User: What chemical problem does this site on the barnase inhibitor from Cytophagales pose?

Model: Its helices and loops are crowded with acidic side chains, with a few nonpolar ones among them. A binder has to cover that surface while compensating any charged groups it takes away from water. The structures and binding effects discussed here are computed, so they are plausible estimates rather than measurements.

User: Here is the target: MANFRVVQSDSDLKRYADFRIARIDGQKAQTFKAFYELIARELKFPDYFEFNLESLDELLNDLDWLENDKIALYITHSDAFLSQEKSETKKAELLTILDVAAEDWKWVDEEEEGITPRELVILFQPGDAFMALLDKEEFAYDPIV

And here is the starting minibinder, 92 residues long: DDEEEKEEQIEELLEMMLRYLAKVVNRLLRRAAKRFRKIFEEFEENGGEDGGDELSEKIERLFRNVAKRIFRLPEFLFDHYFRKVKKVLENQ

Predicted starting complex, target first:
Amino acid sequence: MANFRVVQSDSDLKRYADFRIARIDGQKAQTFKAFYELIARELKFPDYFEFNLESLDELLNDLDWLENDKIALYITHSDAFLSQEKSETKKAELLTILDVAAEDWKWVDEEEEGITPRELVILFQPGDAFMALLDKEEFAYDPIV
Amino acid sequence: DDEEEKEEQIEELLEMMLRYLAKVVNRLLRRAAKRFRKIFEEFEENGGEDGGDELSEKIERLFRNVAKRIFRLPEFLFDHYFRKVKKVLENQ
């Protein structure tokens, strides 16, 4: 199942009842800065977060300050998400960071690495613009089943 | 010409993939170094005696795990960027 998952109905969210859900309201995350502020609050990022893509990448692959084993980034109003940003390349870089972090966590072996295994998924409300971006940049996504 | 534009796009995609792959591999190597150091510290805390076979087993498992991770994640990245390359080649 893909790391990006489209929420088609409220009942789909019941599948994630044991997840920490970081709610990323696209209407409040129309710029990268607003997104960084929002995800930092929702996931309790430490004070050394630098509010850029490189720091985001490091923290999503760390997660040591969180007690939750299961984390979902839930993007609502997905058509508004980063809608004030013009750089498709930078948006694609953000999406790559999310996709790769979610994928890499699947392969962590606690015994051999001394790292708490995590599950990271990206949920999103359907939206034509957001889904067109995923399609254009070749990110896989699936309905929640 | 169109072939030159496609070549430039593919070169950019390859560079982006290789740069991100390098970041991922570097992270995995940093984690392995931390784990190796912890294994060695535990060996020293036990006086360093009679634990040599156990130390060797832990180090071997560490290397096998690193190799496993280096194979899996690069394959994921390659699959993604190859889909992008195919799209460039199939585009007008």

What happens with L to N at binder position 77?

Model: Predicted affinity is much lower. L77, in the second helix, rests against the target's V100, and with N the complex cannot be placed reliably. A polar amide is probably a poor partner for that nonpolar side chain.

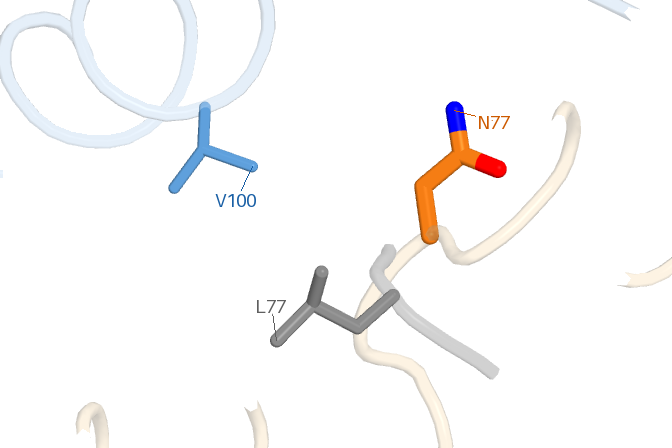
L to N at position 77, overlaid on the earlier design's pose near target V100, with the old side chain gray, the new one orange and target residues blue. In every panel, a dashed line is a polar contact in that particular model; the text counts only contacts that most of the models share.

User: What about L to Y at position 73, in the same helix?

Model: This is predicted to impair binding. L73 lies against target V100, E103 and D104. Y hydrogen-bonds to D104 but leaves the other two, while binder L77 loses V100 and binder R27 loses its bonds to target D57 and N61. The ring may be too bulky here.

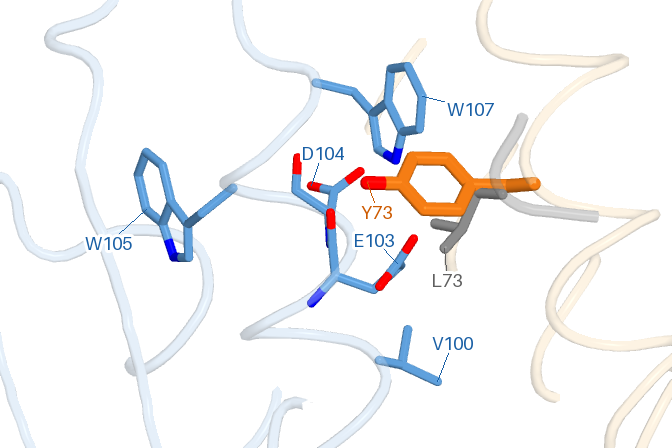
L to Y at position 73, with target V100, E103, D104 and W107.

User: And L to M there?

Model: Predicted affinity is about the same. Flexible, nonpolar M keeps the same target partners, although binder L77 slips off V100. The starting design remains the running best.

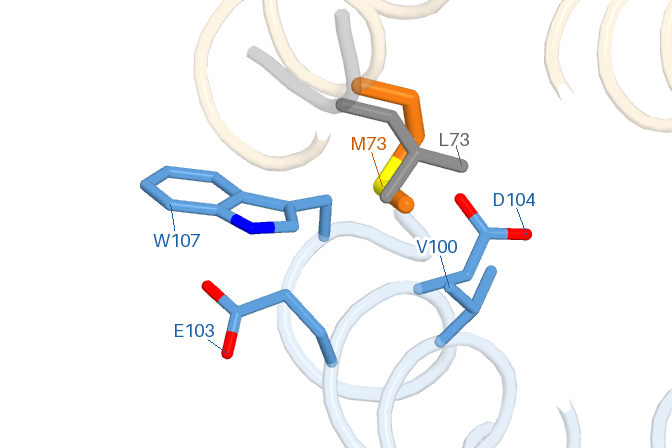
L to M at position 73, with target V100, E103, D104 and W107.

User: Suppose L to M at position 73 comes with K to I at position 23 and R to Q at position 31, both in the first helix.

Model: Predicted affinity is higher, and all three changes enter the running best. K23 has no lasting contact, whereas I23 lies against target D57. Q31 keeps the hydrogen bond to the target's N61 backbone but gives up the salt bridge to D104. Binder R19 and R61 gain salt bridges to target E93 and E113. Since M73 is neutral alone, the first-helix changes probably matter, but their shares cannot be separated.

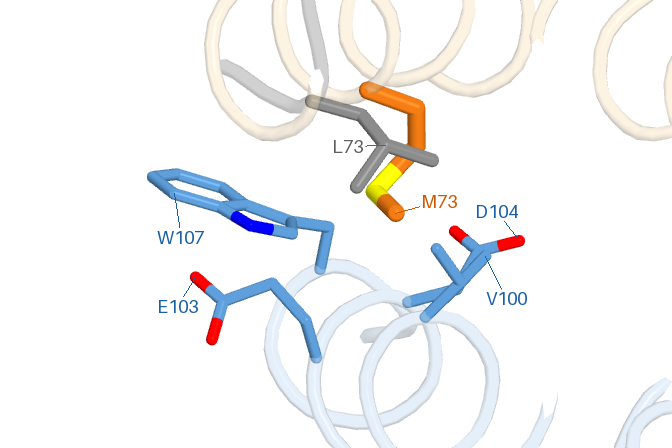
L to M at position 73 in the combined design, with target V100, E103, D104 and W107.

User: What does G to T at position 51 do?

Model: It leaves predicted binding essentially unchanged. Neither residue engages the target from this binder loop, and G stays.

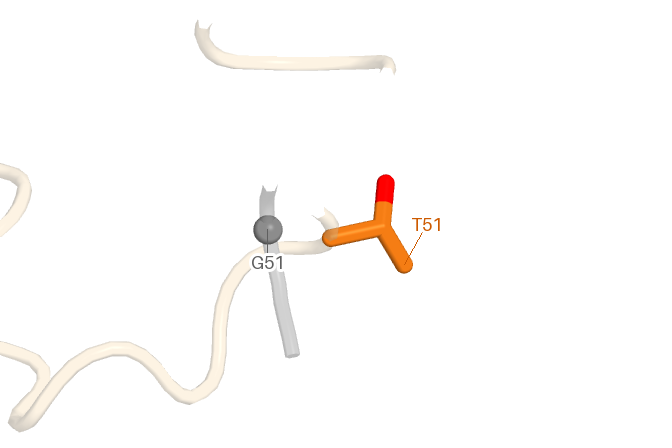
G to T at position 51, with no target residue near enough to draw.

User: How about K to H at position 84, late in the second helix?

Model: Predicted affinity holds level, so K stays. H still touches target E137 and E138, and trades the salt bridge with E137 for a hydrogen bond to the K136 backbone. That charge pair seems replaceable.

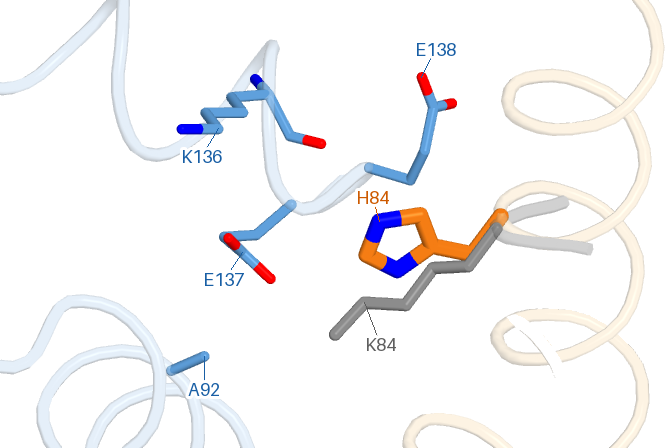
K to H at position 84, with target K136, E137 and E138.

User: Take Y to H at position 20, R to A at position 69 and R to V at position 72.

Model: Together they are predicted to impair binding severely. In the first helix, H20 keeps target E93 and T96, and in the second, V72 still reaches target W107. A69, however, loses the salt bridge to D104 and the contacts with W107 and V108, and binder K68 lets go of W107. Losing R69 is a plausible cause, though it is not isolated.

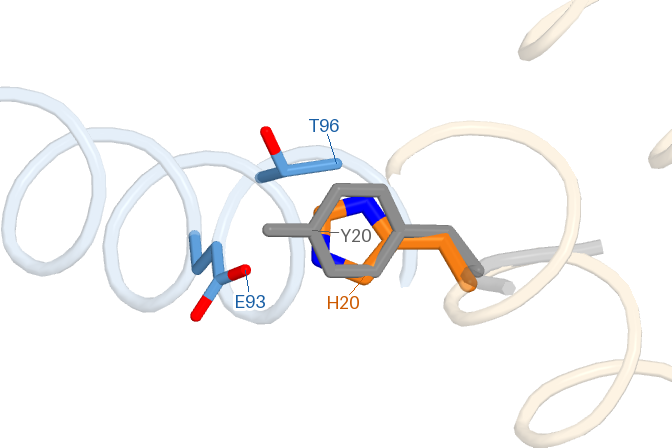
Y to H at position 20, with target E93 and T96.

User: And K to R at position 58, in the second helix?

Model: There is no real shift in predicted affinity. R keeps the contact with target E113 and adds a salt bridge, but a charge pair on a loop may be too exposed to add much. K is retained.

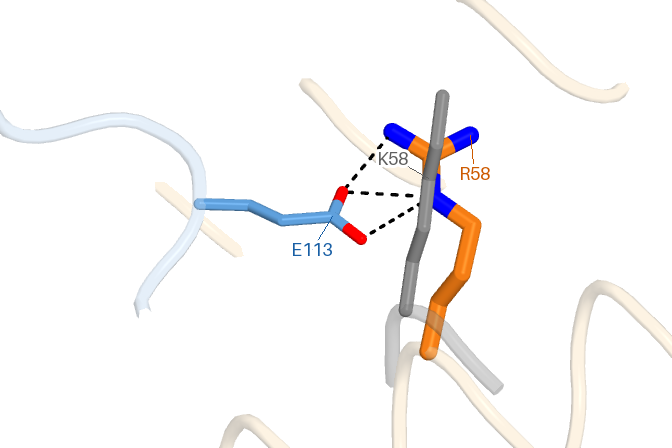
K to R at position 58, with target E113.

User: What about R to E at position 72?

Model: Predicted affinity is lower. E still touches target W107, but binder K68 loses its hold on that residue. Putting a negative charge in place of a positive one beside an acidic surface probably costs attraction.

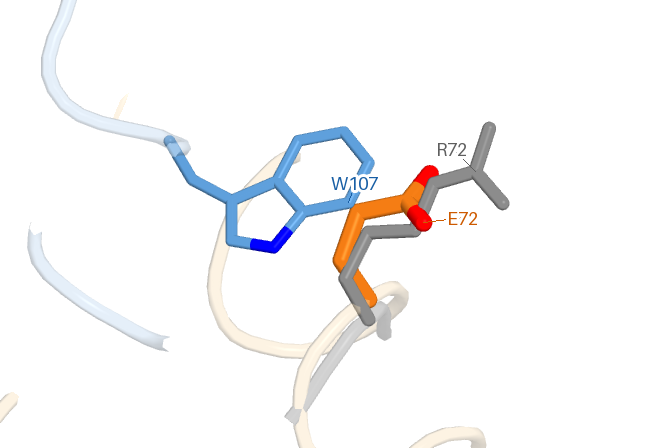
R to E at position 72, with target W107.

User: L to I at position 28, in the first helix?

Model: Predicted binding is much the same, and L stays. Both only graze target D104. Binder K68 loses its hydrogen bond to the target's W107 backbone here too, so that bond alone seems to count for little.

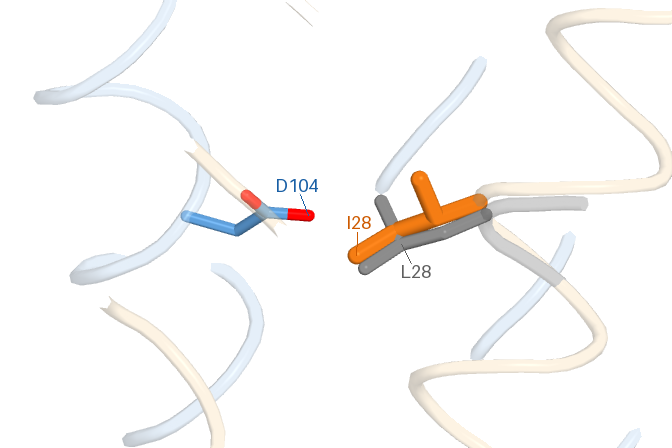
L to I at position 28, with target D104.

User: Consider Y to D at position 20, M to N at position 73 and F to E at position 76.

Model: Predicted affinity falls sharply, and no dependable binding arrangement emerges. In the running best, Y20 covers target E93 and T96, while M73 and the second helix's F76 share target V100 and E103. The changes strip away nonpolar surface and bring acids toward an acidic site. Either could hurt, and no single change can be blamed.

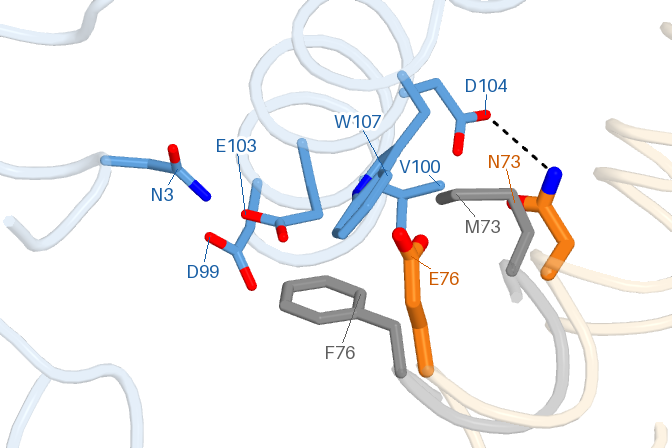
F to E at position 76 and M to N at position 73, with target D99, V100, E103 and D104.

User: How does R to Y at position 27 fare?

Model: It is predicted to impair binding greatly. From the first helix, R27 forms salt bridges with target D57 and D104 and lies against N61. Y merely brushes D57, presumably leaving those acids without a close countercharge.

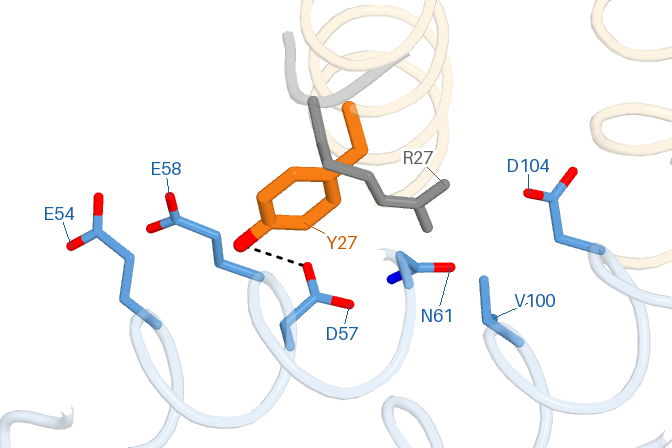
R to Y at position 27, with target D57, N61 and D104.

User: And R to Q at that position?

Model: Predicted affinity is lower, though less drastically than with Y. Q touches only target E58, and binder R30 loses its salt bridge to that residue. Both replacements remove R27's salt bridges, which suggests that its charge matters. The contacts do not explain the extra cost of Y.

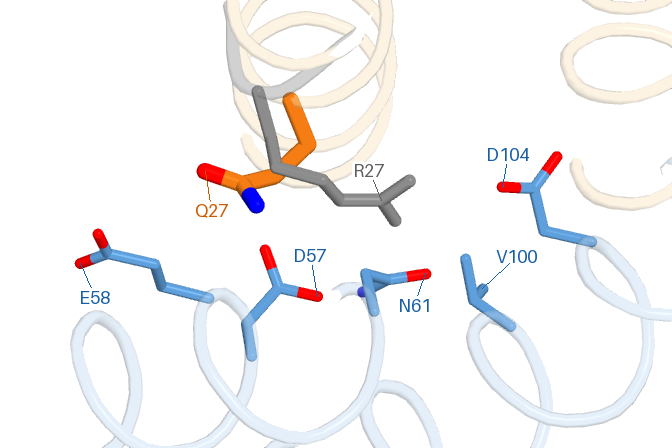
R to Q at position 27, with target D57, E58, N61 and D104.

User: What about K to M at position 68, R to K at position 69 and R to F at position 72?

Model: The combination is predicted to impair binding. All three original second-helix residues touch target W107, and none of the replacements does. M68 also loses a salt bridge to target D109, and K69 pairs with E112 instead of D104. Long basic side chains seem to suit an aromatic ring surrounded by acids, but the individual effects are unresolved.

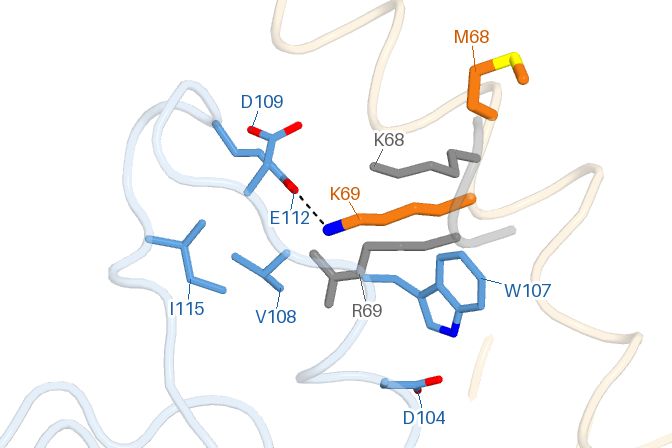
R to K at position 69 and K to M at position 68, with target D104, W107, D109 and E112.

User: And Y to L at position 20?

Model: This is predicted to improve binding, and it joins the running best. Y touches target E93 and T96, whereas L sits against T96 and I97, and binder M16 now meets E93. A compact nonpolar side chain probably fits that patch more closely.

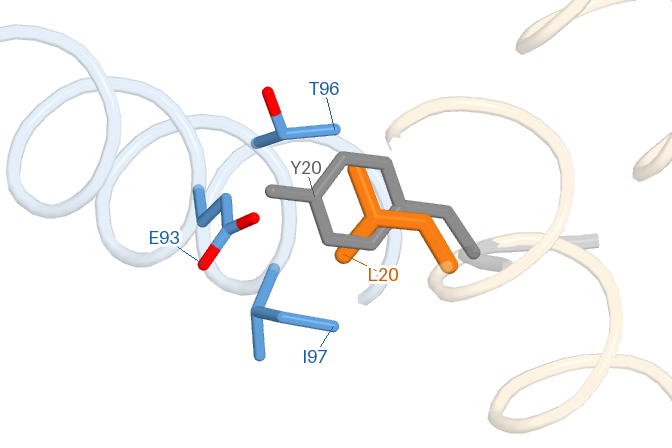
Y to L at position 20, with target E93, T96 and I97.

User: Take L to I at position 28, E to K at position 42 and L to H at position 62.

Model: Predicted affinity is about unchanged, so none is kept. I28 still skims target D104. K42, in the first helix, removes a like-charge approach to target E113, and H62, in the second, hydrogen-bonds to E112. Binder K58 and R61 gain salt bridges, while K34 loses its own to target D62. Extra polar contacts along this loop again seem to bring little.

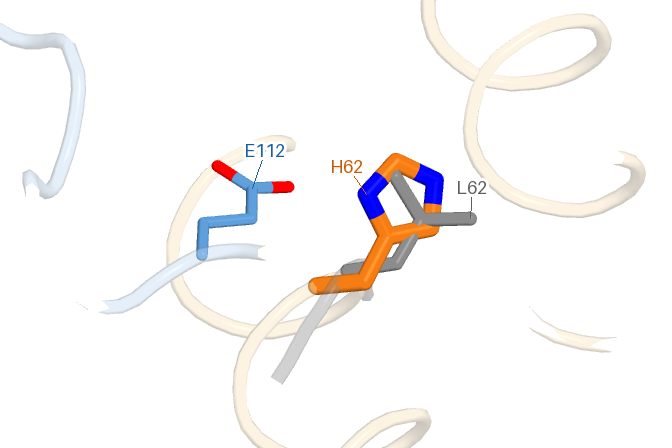
L to H at position 62, with target E112.

User: What about V to I at position 24, H to Y at position 80 and R to N at position 83?

Model: Predicted affinity is lower. I24, in the first helix, keeps target V100, but binder L77 loses it. In the second helix, H80 and R83 both lie against target E138 and hydrogen-bond to its backbone. Y80 retains only E137 and F139, and N83 hardly reaches E138. A looser hold on that loop could explain the result, as could crowding at V100.

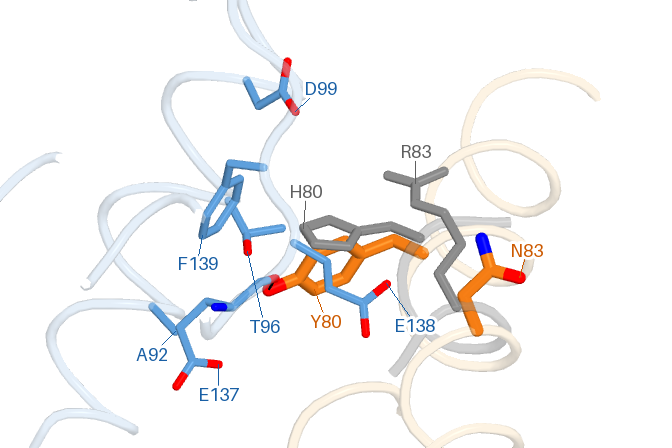
H to Y at position 80 and R to N at position 83, with target E137, E138 and F139.

User: Which design is best overall?

Model: It carries Y to L at position 20, K to I at position 23, R to Q at position 31 and L to M at position 73. Its predicted affinity is much higher than the starting design's, and its interface is modelled with confidence.

Its sequence is: DDEEEKEEQIEELLEMMLRLLAIVVNRLLRQAAKRFRKIFEEFEENGGEDGGDELSEKIERLFRNVAKRIFRMPEFLFDHYFRKVKKVLENQ

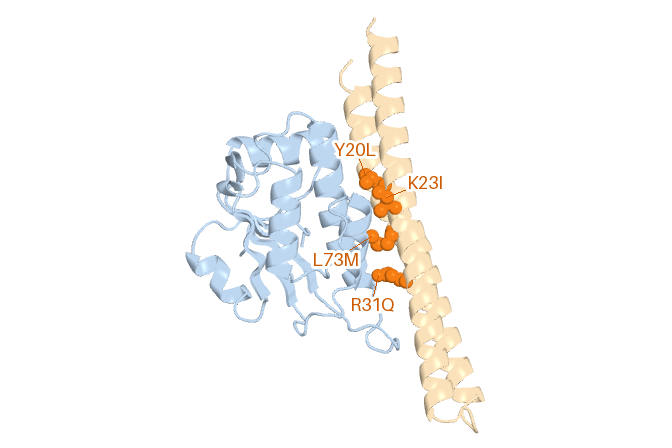
The whole final complex, with the target pale blue, the binder pale orange and side chains that differ from the start as orange spheres.

User: So what does this target want from a binder?

Model: The predictions favor a nonpolar center flanked by long basic side chains. Binder V24, L or M at position 73, F76 and L77 cover target V100, with L20 against target T96 and I97. Binder R27 pairs with target D57 and D104, while K68, R69 and R72 gather around target W107. Binder H80 and R83 hold the target's E138 loop, though they, like V24, F76, K68 and R69, are changed only in combinations.

The predictions argue against N at binder position 77, Y at position 73, a neutral residue at position 27 and an acid at position 72. Additional polar contacts with target E112 and E113 offer little predicted gain.